The target is the archaeal large ribosomal subunit protein eL20.

Target sequence: MGVKGDKMKVYRIAGLYSPKGKKWYKFSKDVVADDESAAIEKVYSIIGSKYGIKRRLVDIKAIQEIKPEESNDPMVKYLTSGGNE

Starting antibody Fv, with each chain numbered sequentially: VH: EVQLQESGPSLVKPSQTLSLTCSVTGDSVTEFRWSWIRKFPGNKLEYMGYIKGDGSTDYHPSLKSRISITRDTSKNQYYLQLNSVTTEDTATYYCARLTDGYWGQGTSVTVSS VL: DIVLTQSPATLSVTPGDSVSLSCRASQSVGILLHWYQQKSHESPRLLIKYATSRMSGIPSRFSGSGSGTDFTLSINSVETEDFGMYFCQQSTFSSTTFGGGTKLEIK

Predicted structure:
Amino acid sequence: MGVKGDKMKVYRIAGLYSPKGKKWYKFSKDVVADDESAAIEKVYSIIGSKYGIKRRLVDIKAIQEIKPEESNDPMVKYLTSGGNE
Amino acid sequence: EVQLQESGPSLVKPSQTLSLTCSVTGDSVTEFRWSWIRKFPGNKLEYMGYIKGDGSTDYHPSLKSRISITRDTSKNQYYLQLNSVTTEDTATYYCARLTDGYWGQGTSVTVSS
Amino acid sequence: DIVLTQSPATLSVTPGDSVSLSCRASQSVGILLHWYQQKSHESPRLLIKYATSRMSGIPSRFSGSGSGTDFTLSINSVETEDFGMYFCQQSTFSSTTFGGGTKLEIK
């Protein structure tokens, strides 16, 4: 990593996904990432491994940087607290 | 690899219904979202709407009163109907799967008396 | 709708020149901004997704930058095959919209 600033950024990503290609469902996911592009790739990876679906069945519609304390995601809380909790 | 191809009449009279077909190969119209987009003279592109894999639709609000997108799963085709056309509907019409950027080559439609 | 304003409307250049095409959004789209190329009588071709991510098979002379409201498509050393129209597209929850295009033409 080695990025100046040392701060962890949290992104809230929302959009649509279709596990079977037919009906489309909303999602919202908070991830820790260095930038927006990295956050998008993490969301594709998370949704892909959970549902086994391809990127063309995920449509990202919003991305917003948020403060770590605004997230209730357990992994975000763990990573932004230094991994000691 | 997915391929999309538009077909339909090149000339439609005002007040009539424009009807176009998109033939899809390589993937099923029962999956994904399948869009119609048009390009006006002067190169302005306008999103019109899409049909989802389950047959439900989403339309741009400006066209909602005149547009219908349907499909025939046995032919692997989806369709555009645009009612009550005027000369301002003259455009090149494209079918597309916008999520990953696959488009047909377009079909030119002129609305004229 | 989110309005995308592209400038300039026309760029006249000699092969080998480097150029930058601008796309400005009426409100923030984050990095949900994409670039297409369209040559005469061809379908649009997706070049760059999410502001900076070059699609497979797209030459490295194409690059994108920007976030929020201001975006740039750069072409380093324009080749003769690059002449044509270039459009930006946004894909937020607002209905997708496209820019008015920049025509890249031979001087």
């Amino acid at each position: 990593m080695g990025v100046k600033g040392d701060k962890m950024k949290v992104y809230r990503i929302a959009g649509l996904y279709s596990p079977k290609g037919k009906k489309w469902y909303k999602f919202s996911k908070d991830v820790v990432a260095d930038d927006e592009s990295a956050a998008i790739e993490k969301v594709y990876s998370i949704i892909g491994s959970k549902y086994g679906i391809k990127r063309r069945l995920v449509d990202i519609k919003a991305i917003q940087e948020i403060k770590p304390e605004e997230s209730n995601d357990p992994m975000v809380k763990y990573l932004t607290s230094g991994g000691n909790e | 690899e997915v391929q999309l191809q538009e077909s339909g009449p090149s000339l439609v009279k005002p007040s009539q219904t424009l009807s176009l077909t998109c033939s899809v190969t390589g993937d099923s119209v029962t999956e994904f979202r399948w869009s119609w987009i048009r390009k006006f003279p002067g190169n302005k592109l306008e999103y019109m709407g899409y049909i989802k894999g389950d047959g439900s639709t989403d339309y741009h609000p400006s066209l909602k009163s005149r547009i219908s997108i349907t499909r025939d799963t046995s032919k692997n085709q989806y369709y555009l109907q645009l009612n009550s056309v005027t000369t301002e509907d003259t455009a090149t019409y494209y079918c597309a799967r916008l999520t990953d950027g696959y488009w047909g080559q377009g079909t030119s439609v002129t609305v004229s008396s | 709708d989110i309005v995308l304003t592209q400038s300039p409307a026309t760029l006249s250049v000699t092969p080998g020149d480097s150029v930058s095409l601008s796309c400005r959004a009426s409100q923030s789209v984050g990095i949900l901004l994409h670039w297409y190329q369209q040559k005469s009588h061809e379908s649009p071709r997706l070049l760059i997704k999410y502001a900076t991510s070059r699609m497979s098979g797209i030459p490295s002379r194409f690059s994108g930058s920007g976030s929020g409201t201001d975006f740039t498509l750069s072409i380093n050393s324009v080749e003769t095959e690059d002449f044509g129209m270039y459009f930006c597209q946004q894909s937020t929850f607002s209905s997708t919209t496209f820019g008015g295009g920049t025509k890249l033409e031979i001087k």

All structures and binding outcomes here come from prediction rather than measurement.

## Heavy Glu31Thr

Heavy Glu31Thr makes for a far worse predicted binder than the starting design, our current lead. This CDR-H1 glutamate rests against target Gly21. With the shorter, branched threonine, no reliable bound arrangement emerges, and the original contact does little to explain so large a drop.

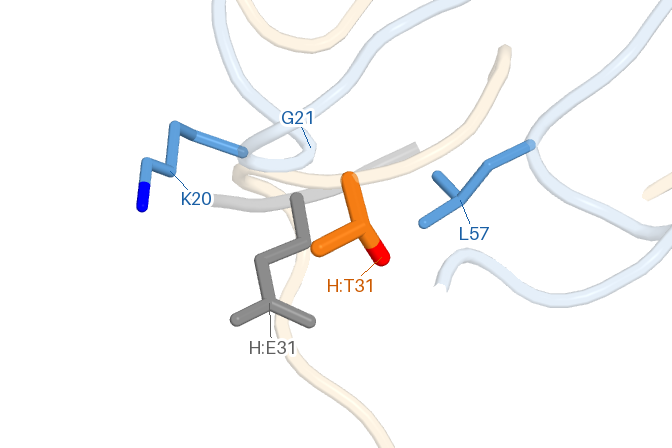
Heavy Glu31Thr laid onto the lead's pose, with the old side chain in gray, the new one in orange, and target Lys20, Gly21 and Leu57 in blue. Here and below, any dashes link polar atoms that lie close in one sampled model; the discussion ignores those that don't recur across predictions.

## Light Ile31Arg

Here the binder carries light Ile31Arg, and it is predicted to fall far short of the current lead. In CDR-L1, isoleucine lies against Glu36, Ser37 and Ile40 on a target helix. Arginine gains a salt bridge to Glu36 but loses the other residues, suggesting that a charge pair cannot replace snug nonpolar packing here.

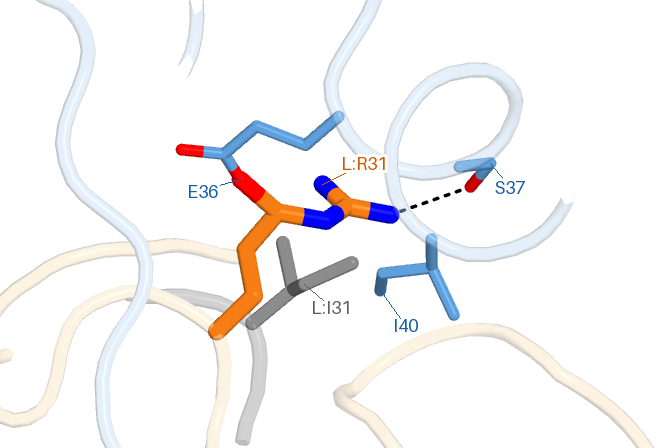
Light Ile31Arg beside target Glu36, Ser37 and Ile40.

## Light Ser91Gly

In the prediction, the light Ser91Gly variant looks like a much worse binder than the current lead. Ser91, in CDR-L3, has a backbone hydrogen bond to target Lys61, while the variant cannot be placed with confidence. Glycine could in principle keep that bond, so added loop flexibility may be the problem.

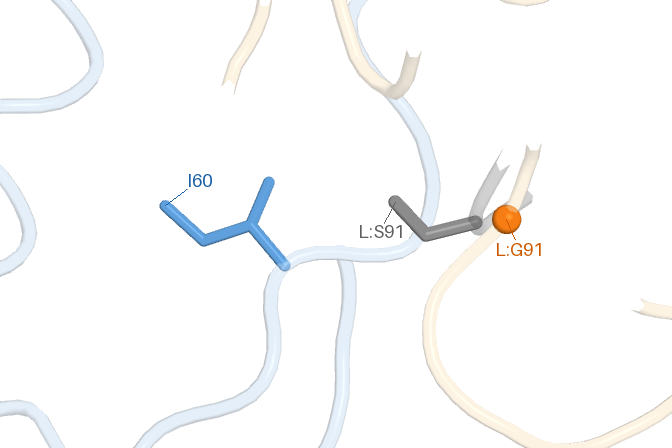
Light Ser91Gly laid onto the lead's pose, near target Ile60.

## Heavy Arg33Asn

The heavy Arg33Asn form is predicted to perform worse than the current lead. This CDR-H1 arginine touches target Trp24 and Asp59, forming a salt bridge with the latter. Asparagine stays against Trp24 and hydrogen-bonds to it, but gives up Asp59, and that lost charge pair is a likely cost.

Nearby, heavy Thr99 shifts from target Arg56 to Asp59, heavy Asp100 also leaves Arg56, and heavy Thr30 loses its backbone hydrogen bond to target Lys22.

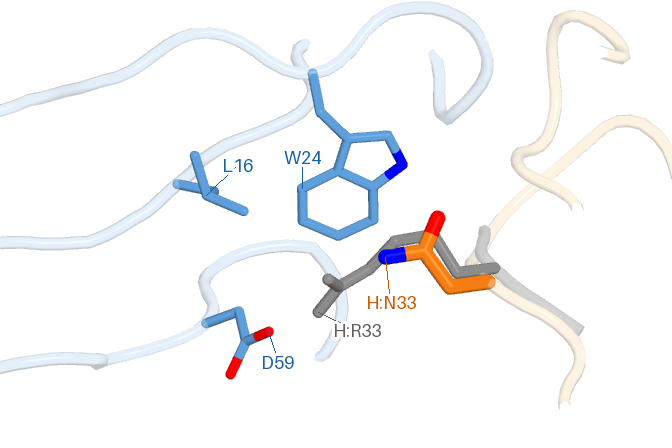
Heavy Arg33Asn with target Leu16, Trp24 and Asp59.

## Heavy Asp54Tyr

Heavy Asp54Tyr makes for a much weaker modelled binder. In CDR-H2, aspartate sits against target loop residues Lys22 and Lys23, with a backbone-to-backbone hydrogen bond to Lys22. Tyrosine still touches both but loses the bond. Heavy Thr30 also loses its bond to target Lys22, and heavy Thr99 leaves target Arg56. A small acidic residue probably suits this lysine-rich loop better than a bulky ring.

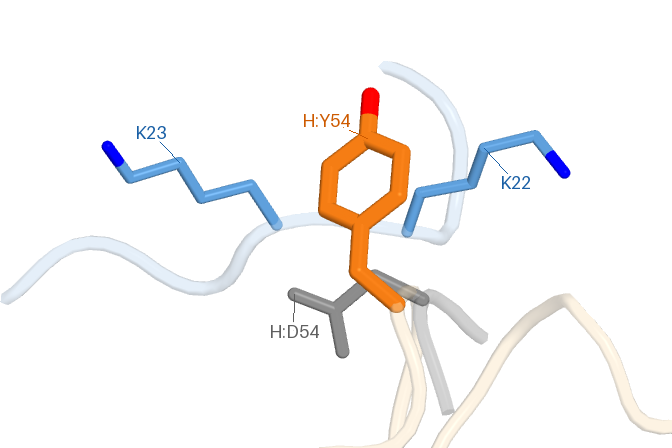
Heavy Asp54Tyr against target Lys22 and Lys23.

## Heavy Lys52Leu

Carrying heavy Lys52Leu, the binder is expected to match the current lead, so lysine stays. Both side chains reach from CDR-H2 to lie against target Trp24, while heavy Thr99 trades target Arg56 for Asp59. The lysine seems to contribute through its hydrocarbon stem more than its charge.

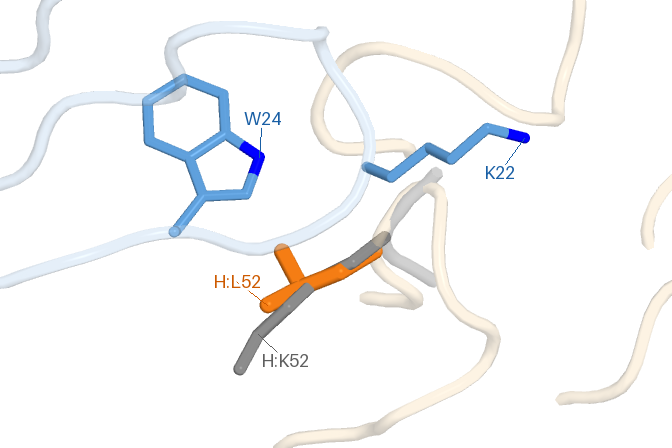
Heavy Lys52Leu near target Lys22 and Trp24.

## Heavy Asp54Pro

The heavy Asp54Pro variant looks far worse than the current lead in predicted binding. Where aspartate holds target Lys22 and Lys23, proline yields no dependable complex. Like tyrosine, it removes the negative charge, and its rigid ring and missing amide hydrogen may also disrupt the backbone pairing with Lys22.

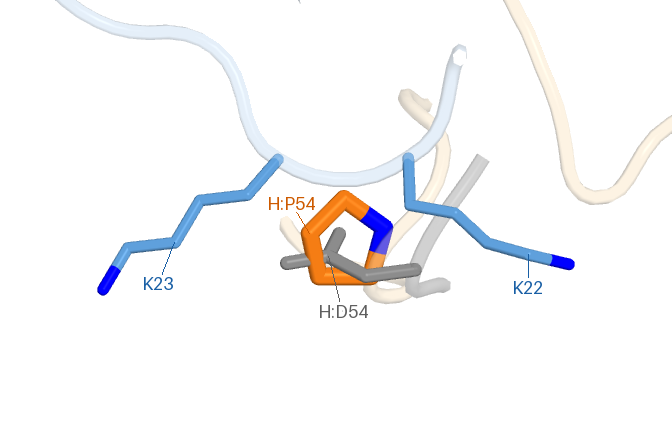
Heavy Asp54Pro with target Lys22 and Lys23.

## Light Thr52Ser

The light Thr52Ser form is computed to perform on a par with the current lead and is not kept. Either residue at this CDR-L2 position only grazes target Ser37, so threonine's extra methyl group apparently has little to do.

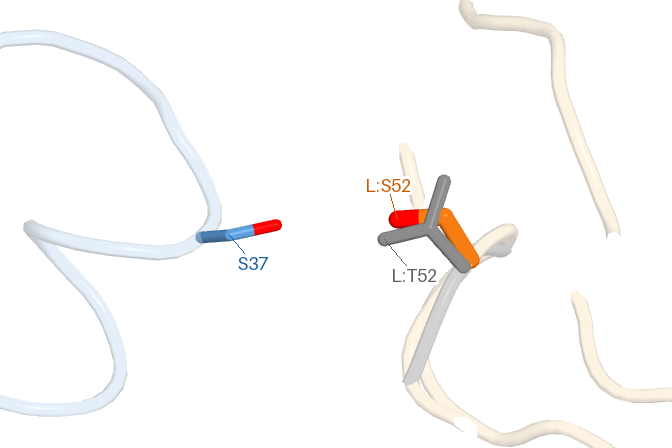
Light Thr52Ser beside target Ser37.

## Light Phe93Leu

Light Phe93Leu gives a far poorer predicted binder. The CDR-L3 phenylalanine covers target strand residues Ala14, Lys61 and Ala62, and its backbone pairs with that of Lys61. With leucine, the binding position becomes uncertain. Hydrophobicity alone seems insufficient, and this surface may need the broad, flat ring.

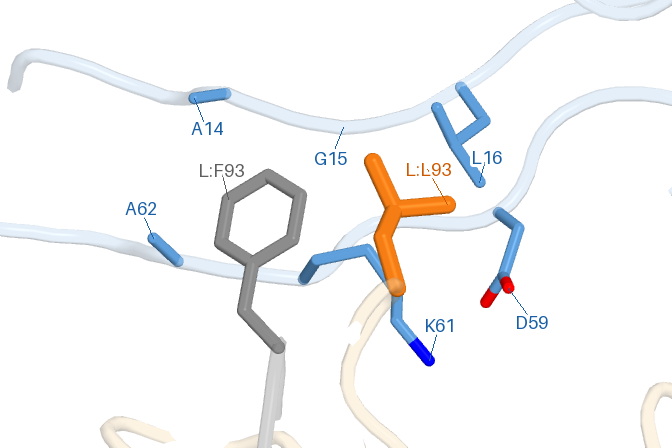
Light Phe93Leu laid onto the lead's pose, by target residues including Ala14, Lys61 and Ala62.

## Heavy Gly53Glu

With heavy Gly53Glu, the binder is predicted to trail the current lead by a wide margin. This CDR-H2 glycine shares a backbone hydrogen bond with target Lys22. Glutamate instead contacts target Lys23 and Trp24, hydrogen-bonding to the Trp24 backbone.

Its neighbours rearrange too. Heavy Glu31 gains contact with target Lys22 and heavy Thr99 with target Asp59, but heavy Thr30 loses its bond to Lys22, heavy Arg33 its packing against Asp59, and heavy Lys52 its contact with Trp24. Making room for the side chain appears to cost more than the new contacts return.

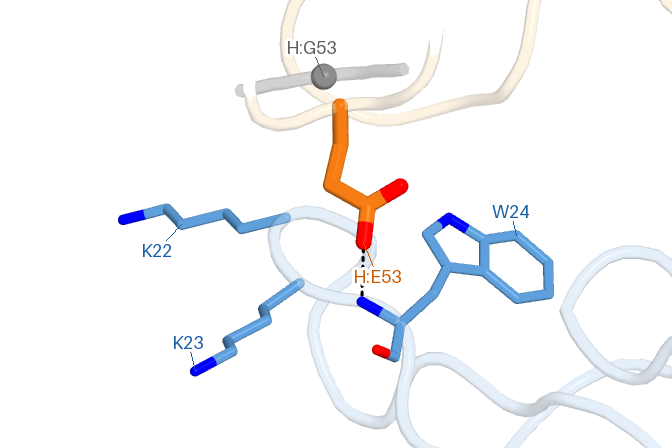
Heavy Gly53Glu near target Lys22, Lys23 and Trp24, with the old binder laid onto the new pose.

## Heavy Lys52Trp

As modelled, the heavy Lys52Trp variant looks neither better nor worse than the current lead, which stays unchanged. Tryptophan keeps the contact with target Trp24 and reaches Leu16 as well. Meanwhile, heavy Thr30 loses its bond to target Lys22, and heavy Asp100 leaves target Arg56. Together with the leucine result, this suggests that various side chains will do if they offer Trp24 some nonpolar surface.

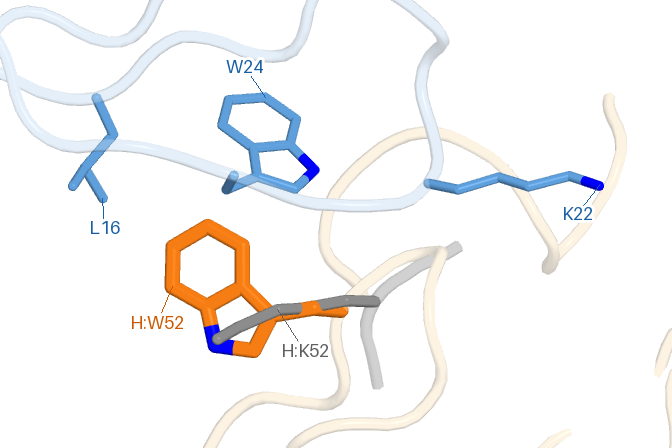
Heavy Lys52Trp among target Leu16, Lys22 and Trp24.

## Light Thr92Tyr

The light Thr92Tyr form is predicted to perform much worse than the current lead. Thr92 only brushes target Lys61, yet the variant has no trustworthy placement. That faint contact does not explain the result, though a large ring might crowd the interface or reshape CDR-L3.

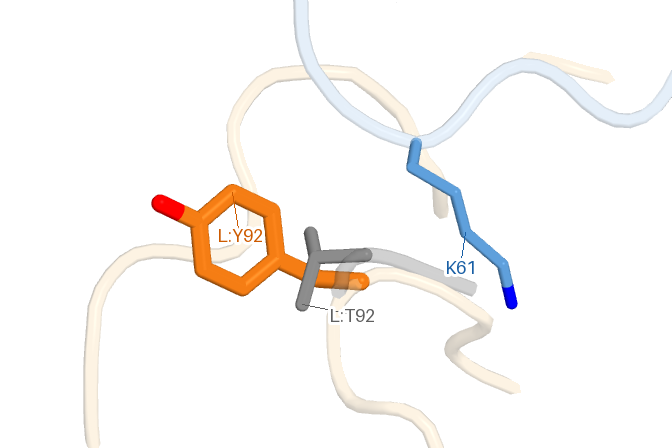
Light Thr92Tyr next to target Lys61.

## Heavy Thr30Asp

Heavy Thr30Asp makes for a better predicted binder and becomes the current lead. The CDR-H1 aspartate keeps threonine's backbone hydrogen bond to target Lys22 and adds a salt bridge to the same lysine. This charge pair plausibly accounts for the gain, which comes even though heavy Asp100 loses contact with target Arg56.

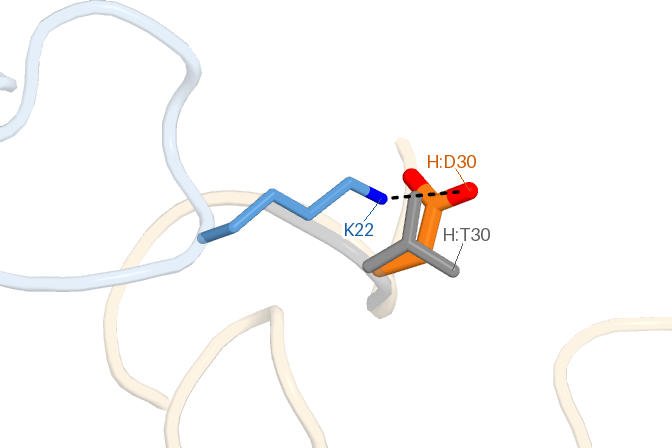
Heavy Thr30Asp beside target Lys22.

## Heavy Arg33Lys

Here the Asp30 binder also carries heavy Arg33Lys, and it roughly matches the current lead in predicted binding, so arginine stays. Lysine preserves the contact with target Trp24 and the salt bridge to target Asp59. It avoids arginine's close approach to the like-charged target Lys61 but no longer packs against Asp59, which heavy Thr99 now touches. Set beside the asparagine result, this points to positive charge as the useful feature.

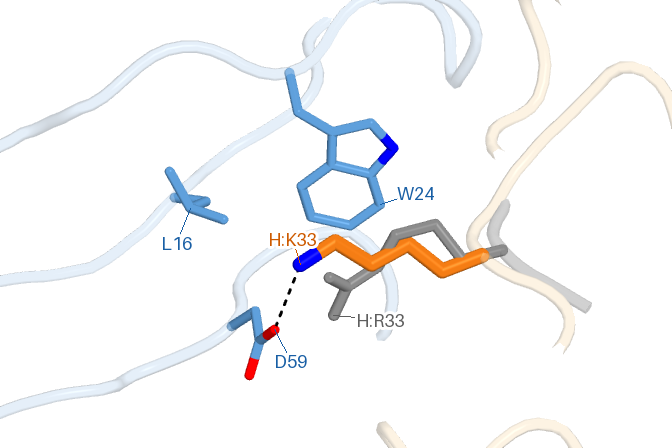
Heavy Arg33Lys with target Leu16, Trp24 and Asp59.

## Heavy Thr99Leu

The heavy Thr99Leu variant looks like a better binder than the current lead in the prediction, and the change is kept. In CDR-H3, threonine rests against target Arg56, whereas leucine lies against target Asp59. Threonine reaches Asp59 in other variants without an overall gain, so the benefit may come from leucine's larger nonpolar surface, though the contacts do not settle this.

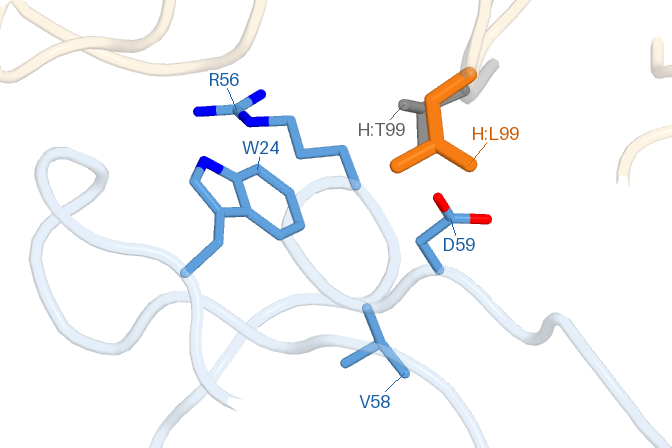
Heavy Thr99Leu among target Trp24, Arg56, Val58 and Asp59.

## The resulting design

The best design combines heavy Thr30Asp/Thr99Leu and is predicted to bind far better than the start, with a confidently modelled interface.

Final sequence: VH: EVQLQESGPSLVKPSQTLSLTCSVTGDSVDEFRWSWIRKFPGNKLEYMGYIKGDGSTDYHPSLKSRISITRDTSKNQYYLQLNSVTTEDTATYYCARLLDGYWGQGTSVTVSS VL: DIVLTQSPATLSVTPGDSVSLSCRASQSVGILLHWYQQKSHESPRLLIKYATSRMSGIPSRFSGSGSGTDFTLSINSVETEDFGMYFCQQSTFSSTTFGGGTKLEIK

In this complex, heavy Asp54 also forms a salt bridge with target Lys23, and light framework Ser67 hydrogen-bonds to target Glu36. The starting backbone bonds from heavy Gly53, light Ser91 and light Phe93 no longer appear.

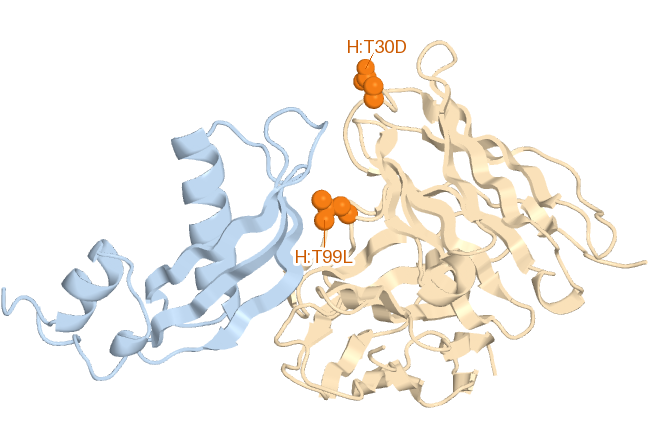
The final complex, with the target in pale blue, the binder in pale orange, and the heavy Thr30Asp/Thr99Leu side chains as orange spheres.

## What this target wants

On the heavy chain, the predictions favor aspartates at 30 and 54 facing the target's Lys22 and Lys23 loop, with Glu31 and Phe32 retained against target Gly21. Around target Asp59, they favor a positive side chain at heavy 33 and leucine over threonine at heavy 99. Heavy 52 accepts lysine, leucine or tryptophan against target Trp24.

On the light chain, they favor nonpolar packing, with Ile31 on the target helix and aromatic Phe93 on the strands. Light Leu32 contacts target Ile60 through Ile63, and light Tyr50 meets target Ile40 and Tyr44, although no variant tests either position.

The predictions argue against trading that packing for a salt bridge at light 31, or altering residues that may set loop shape: heavy Gly53 and Asp54, and light Ser91 and Thr92.